Researcher: The target is an SCP2 domain-containing protein from Alicyclobacillaceae.

Target sequence: METIDARTIFAGMKTQFDPSAAKGVNAKIVYELSGHDASSWTLSVQDGALDVCEGRDDGRVQAIVRMSSDDFVKVAMGKANPMTLFMTGKLKIEGDPFLAQKFQSFFKKPDNI

Starting minibinder: SAEELRAAIEYLLGLARQEAEEDGDKEWQEEVRELMRELREKGPEHYADIMRRVMEVVRKHVN

Computed backbone of the complex, before any changes:
Amino acid sequence: METIDARTIFAGMKTQFDPSAAKGVNAKIVYELSGHDASSWTLSVQDGALDVCEGRDDGRVQAIVRMSSDDFVKVAMGKANPMTLFMTGKLKIEGDPFLAQKFQSFFKKPDNI
Amino acid sequence: SAEELRAAIEYLLGLARQEAEEDGDKEWQEEVRELMRELREKGPEHYADIMRRVMEVVRKHVN
Repeated sequence: METIDARTIFAGMKTQFDPSAAKGVNAKIVYELSGHDASSWTLSVQDGALDVCEGRDDGRVQAIVRMSSDDFVKVAMGKANPMTLFMTGKLKIEGDPFLAQKFQSFFKKPDNI
Repeated sequence: SAEELRAAIEYLLGLARQEAEEDGDKEWQEEVRELMRELREKGPEHYADIMRRVMEVVRKHVN
């Protein structure tokens, strides 16, 4: 866990992205990660193609997910449950909750099988 | 607001549906499906009750 950071998680996401799961989706979402290693990430899905850029896009976004960088890494590694984080206020959603949930489904842990 | 509460319910149920499918827990899948149907069929005056039940179901199944 401590040897993997959010940047590594986002870098790996593009290789695991399933375009068919995003069919018909044209949306942009921002992850605002807080804490010691704070960062912002803009994810765009357009015509089944995923684009991931560090930084906050100044254009329109449909949802913003706010959580600590440590919690984000834990969720990606299967060490924390986003439902628990949401219920305890550690994960916050602004904007469209369906898109936030949909984009979460794109980040499934890479299964070597 | 009712819109905010509905949005929170939708987010939690979406996550719960995904996890219940991944776990293969048929009882959990059925509970989530029922609550999704209730959210769709009932008006906003019921959202607080639906949220309470969603949280109970999630708490029951999340380790």

Modeller: Every structure here, and the effect of every sequence change, is computed rather than measured.

Researcher: The first round is A7F/R59E. Binder Ala7, in helix 1, rests on target Pro97, and Arg59, in helix 3, grazes target Met87. Does the variant hold on as well as before?

Modeller: Yes, about as well, by prediction. Phe7 also reaches target Ile93, to no evident advantage, and Glu59 still skims Met87. The starting design remains the parent, the best so far.

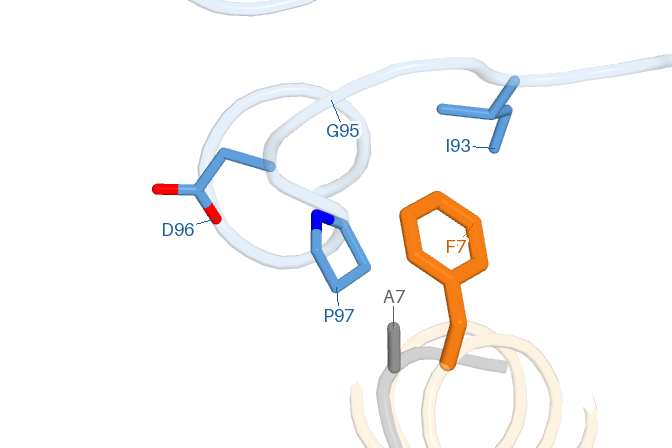
A7F near target Ile93 and Pro97, with the old side chain gray, the new one orange and target residues blue. Dashes in these pictures mark polar contacts in a single prediction; a bond that most other predictions lack is treated as absent in the text.

Researcher: In E10L/M55E, Glu10 in helix 1 brushes target Pro97, and Met55 in helix 3 lies against target Met87. How does binding compare with the parent's?

Modeller: It is predicted to be tighter, and both replacements carry forward. The contacts are unchanged and don't explain it, though leucine plausibly suits the nonpolar proline better than a charge does.

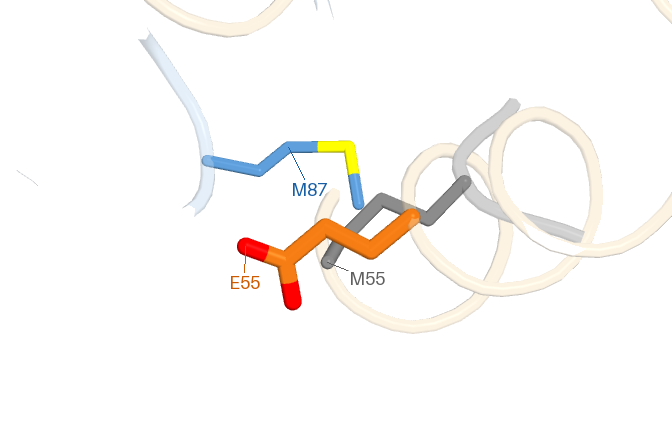
M55E beside target Met87.

Researcher: A7V/L12Y changes Ala7, on target Pro97, and Leu12, which nestles against target Met83, Phe86 and Met87. Would you agree that it binds better?

Modeller: No, it is predicted to bind far worse, with no reliable placement on the target. Position 7 has already accepted phenylalanine, so I suspect Tyr12 crowds that hydrophobic patch.

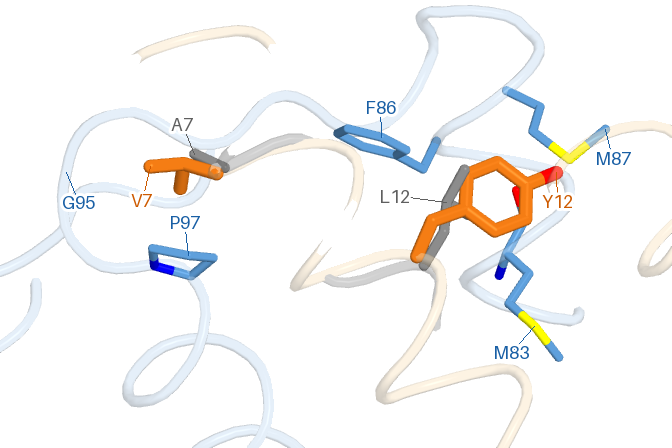
L12Y and A7V overlaid on the parent's pose, near target Met83, Phe86, Met87 and Pro97.

Researcher: Can A8I/Q18N be considered beneficial? In helix 1, Ala8 sits against target Phe86, and Gln18 just reaches target Gln101.

Modeller: No, it is computed to be very detrimental, and the binding geometry becomes uncertain. Isoleucine may not fit where alanine does, and asparagine is a poorer helix former than glutamine.

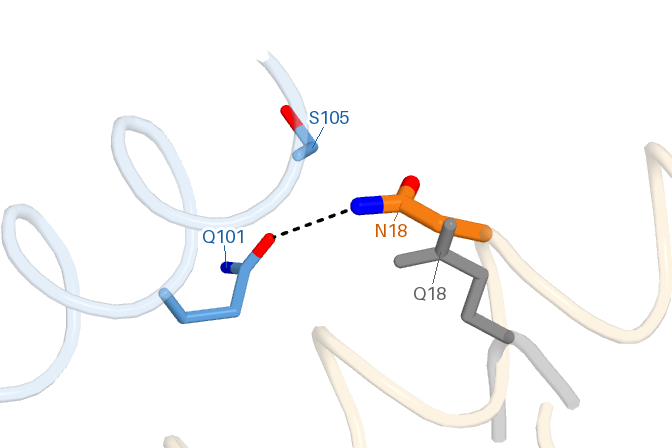
Q18N near target Gln101 and Ser105.

Researcher: Suppose we have Y11K/Q18Y/E55H. Tyr11 contacts target Phe86, Leu91, Ile93, Ala100 and Gln101, while Gln18 grazes target Gln101 and Glu55 meets target Met87. Is the binder poorer?

Modeller: Yes, much poorer in the prediction, which finds no convincing complex. Trading an aromatic ring for a charge in that largely nonpolar pocket is the likeliest cause, though it isn't tested alone.

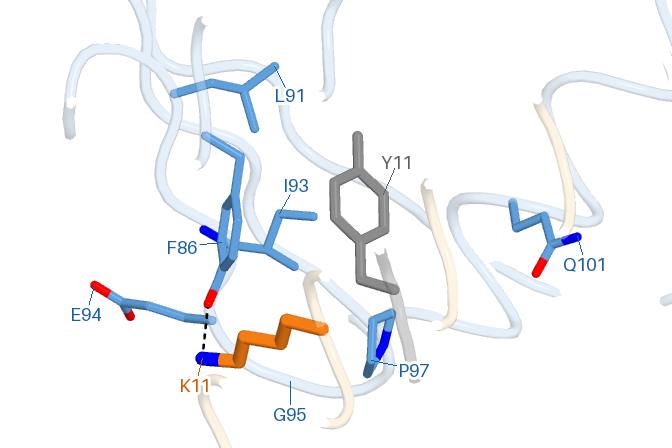
Y11K among target Phe86, Leu91, Ile93 and Gln101.

Researcher: What does A8S/I9V/E19H do? Ala8 touches target Phe86, Ile9 has no lasting target contact, and Glu19 hydrogen-bonds to target Asn81 while leaning on Met83.

Modeller: It sharply weakens predicted binding. Ser8 keeps Phe86, Val9 stays off the interface, and Tyr11 picks up target Pro97. His19 keeps Met83 but loses the hydrogen bond. All three new residues favor helices less, which may contribute.

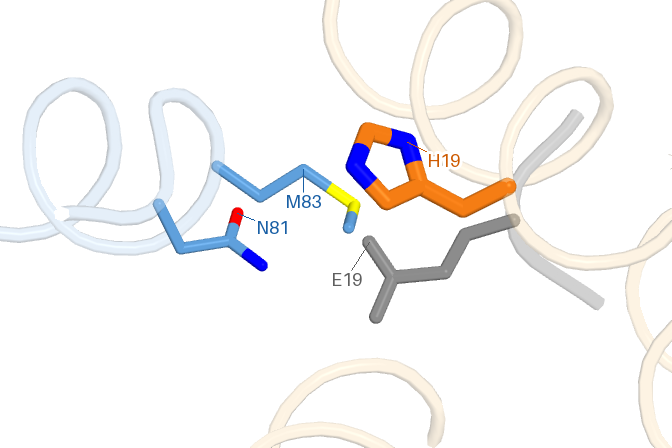
E19H beside target Asn81 and Met83.

Researcher: Next is G14L/E19Q. Gly14, in helix 1, hardly reaches target Gln101, and Glu19 has its contacts with target Asn81 and Met83. Does this one hold on as well?

Modeller: Yes, and better, as modelled, so it becomes the parent. Leu14 lies against target Phe98 and Gln101, probably filling empty space and steadying the helix. Gln19 keeps only Met83, so the Asn81 hydrogen bond looks dispensable. Binder Val62 also gains Met83.

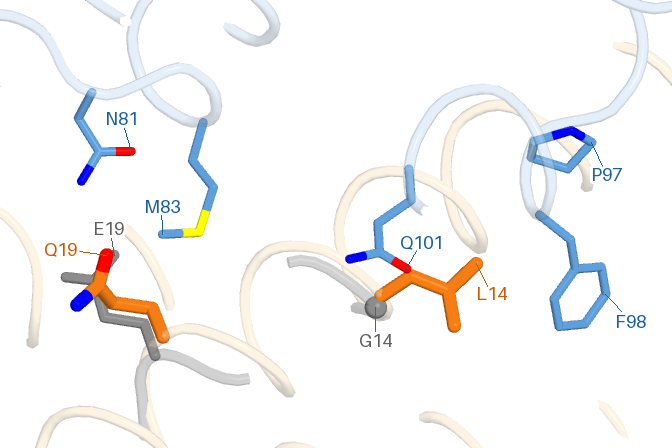
E19Q and G14L near target Asn81, Met83, Phe98 and Gln101.

Researcher: A8I/Y11F/L15Y alters Ala8 on target Phe86, Tyr11 in its pocket, and Leu15 against target Pro82, Met83 and Gln101. How does it compare?

Modeller: Predicted binding is far weaker, without a dependable pose. Ile8 appears in a second large loss, hinting at limited room, but the bulk of Tyr15 or the missing hydroxyl at 11 could also matter.

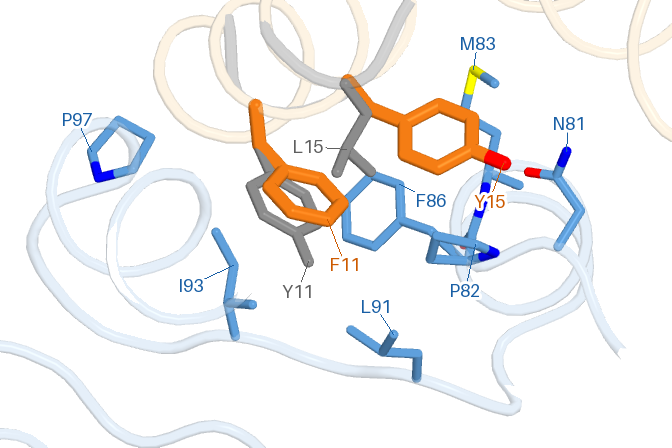
Y11F and L15Y overlaid on the parent's pose, near target Pro82, Met83, Phe86 and Leu91.

Researcher: In L14I/A16G/Q19E, Leu14 covers target Phe98 and Gln101, Ala16 skims target Met83, and Gln19 rests on it. Say I claim this binds better.

Modeller: I disagree; the prediction is far worse. All three positions keep their partners, and Glu19 regains the Asn81 hydrogen bond. Tyr11 trades target Ala100 for Pro97, and Val62 loses Met83. Glycine and branched isoleucine may loosen helix 1.

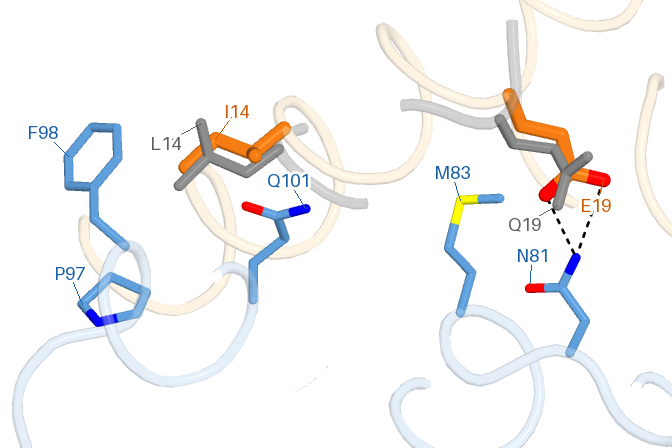
L14I and Q19E near target Asn81, Met83, Phe98 and Gln101.

Researcher: Is Q18S/V58Y beneficial? Gln18 now hydrogen-bonds to target Gln101, and Val58, in helix 3, contacts target Met83 and Met87.

Modeller: No, it is predicted to be highly detrimental, leaving no trustworthy pose. Serine is probably too short for that bond, and tyrosine may be too large beside the methionines.

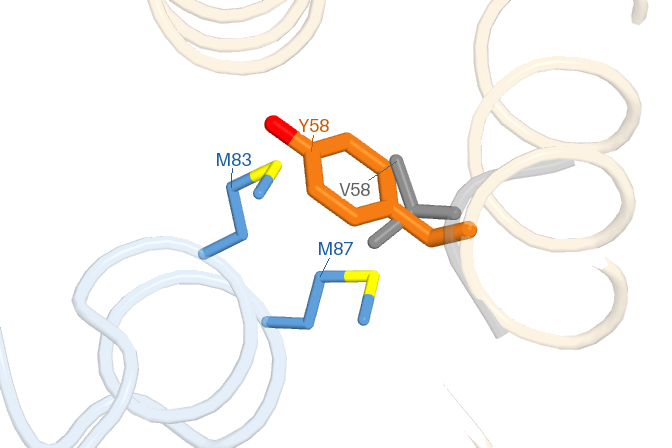
V58Y overlaid on the parent's pose, beside target Met83 and Met87.

Researcher: With L14E/Q19L, replacing Leu14 on target Phe98 and Gln101 and Gln19 on target Met83, would the binder be poorer?

Modeller: Yes, far poorer by prediction, and its placement is unresolved. A carboxylate against Phe98 seems the worse match, although Leu19 cannot be cleared.

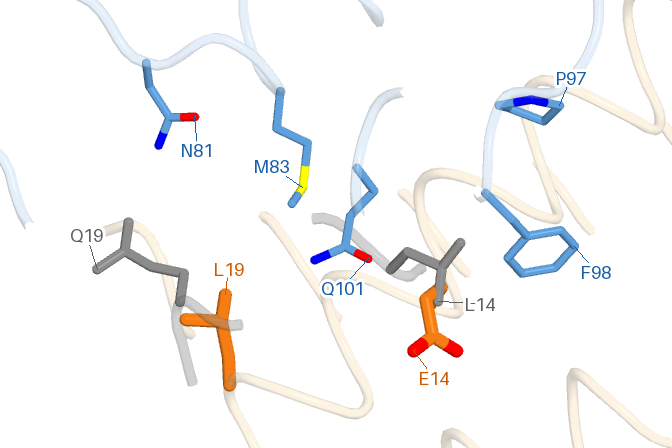
L14E and Q19L near target Met83, Phe98 and Gln101.

Researcher: Leu10 now lies on target Pro97 and Phe98, and Leu12 on target Met83, Phe86 and Met87. What does L10I/L12M do?

Modeller: It weakens computed binding. Both new residues keep the same partners, so the contacts offer no explanation. Leucine's shape may simply fit better at one or both sites.

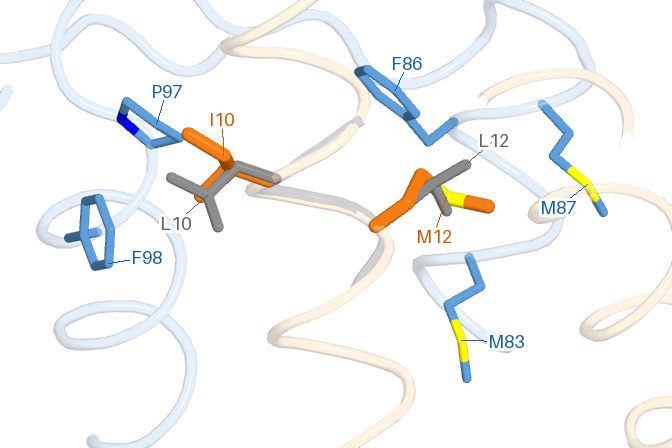
L12M and L10I near target Met83, Phe86, Met87, Pro97 and Phe98.

Researcher: Take L15M/V54S/V62I. Leu15 touches target Pro82, Met83 and Gln101. In helix 3, Val54 has no consistent target contact, and Val62 meets target Asn81 and Met83. Does it hold on as well?

Modeller: Yes, better in the prediction, and all three carry forward. Met15 keeps Pro82 and Met83 and exchanges Gln101 for target Phe86 and Gln104. Ser54 stays off the interface, and Ile62 keeps only Met83. Methionine's flexible reach may help, but the credit can't be divided.

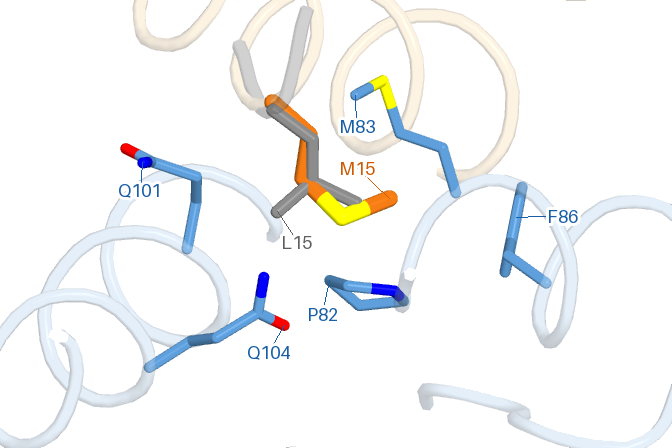
L15M among target Pro82, Met83, Phe86, Gln101 and Gln104.

Researcher: L12E/E22M changes Leu12, on target Met83, Phe86 and Met87, and Glu22, which forms a salt bridge with target Lys108. How does it compare?

Modeller: It is expected to bind far more weakly, with no credible pose. It would put a charge into the hydrophobic patch and remove an ion pair, and either could hurt.

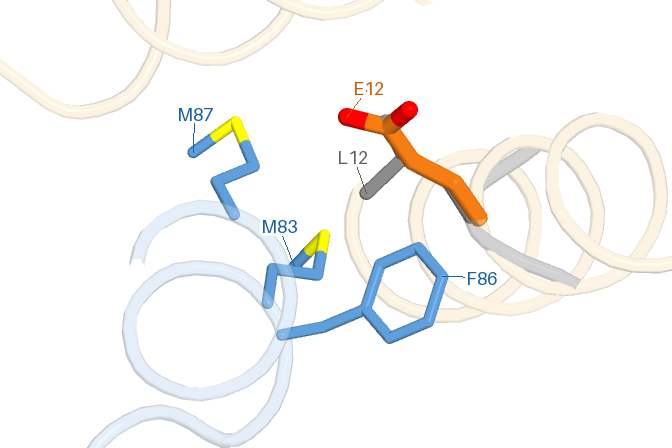
L12E overlaid on the parent's pose, near target Met83, Phe86 and Met87.

Researcher: In L10K/Q18R, Leu10 contacts target Pro97 and Phe98, and Gln18 hydrogen-bonds to target Gln101. A better binder: agree or disagree?

Modeller: Disagree; it is predicted to be about equal, so the parent stays. Lys10 keeps only Pro97, Arg18 touches and hydrogen-bonds to target Ser105, and the Glu22 salt bridge disappears. Gains may offset losses, or these contacts may matter little.

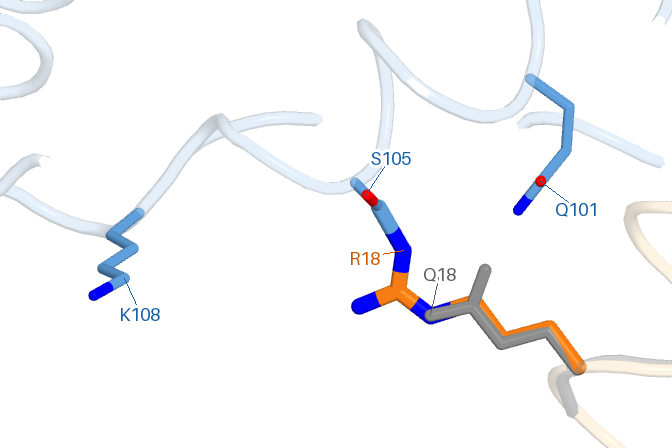
Q18R near target Gln101, Ser105 and Lys108.

Researcher: Is L12M/L14A/R59A beneficial? Leu12 meets target Met83, Phe86 and Met87, Leu14 covers target Phe98 and Gln101, and Arg59 now rests on target Met87.

Modeller: No, the modelled effect is very detrimental. Met12 and binder Trp28 both lose Met83, and Ala59 leaves the interface. Ala14 keeps its partners with a smaller side chain. Thinner packing overall is the likely cause.

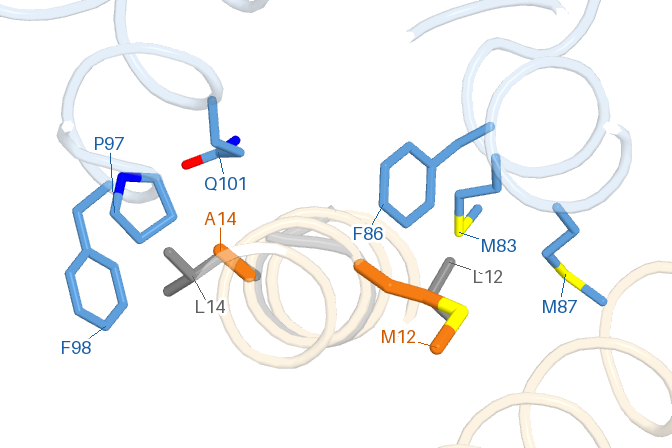
L12M and L14A near target Met83, Phe86, Met87, Phe98 and Gln101.

Researcher: Which design comes out best?

Modeller: The one carrying E10L/G14L/L15M/E19Q/V54S/M55E/V62I. It is predicted to bind far better than the start, with a confidently modelled interface.

Final sequence: SAEELRAAILYLLLMARQQAEEDGDKEWQEEVRELMRELREKGPEHYADIMRRSEEVVRKHIN

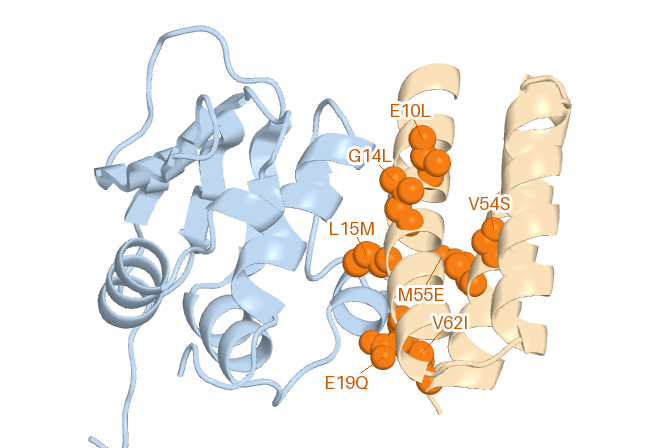
The final complex, with the target pale blue, the binder pale orange and side chains that differ from the start as orange spheres.

Researcher: What does this target want from a binder?

Modeller: The predictions favor a closely fitted, mostly nonpolar face on helix 1, although replacements come in groups, so individual preferences are inferred. Binder Tyr11 fills the pocket at target Phe86, Leu91 and Ile93 and hydrogen-bonds to target Gln104. Small Ala8 suits target Phe86, Leu12 the patch of Met83, Phe86 and Met87, Leu14 Phe98, and flexible Met15 Pro82 and Met83. Binder Trp28, Val58 and Ile62 add nonpolar cover around Met83.

Binder positions 7 and 10 are more forgiving, long polar side chains suit 18, and 19 does well as glutamine without the Asn81 hydrogen bond. The predictions argue against charges at 11, 12 or 14, added bulk at 8, tyrosine at 12, 15 or 58, and helix-weakening residues along helix 1.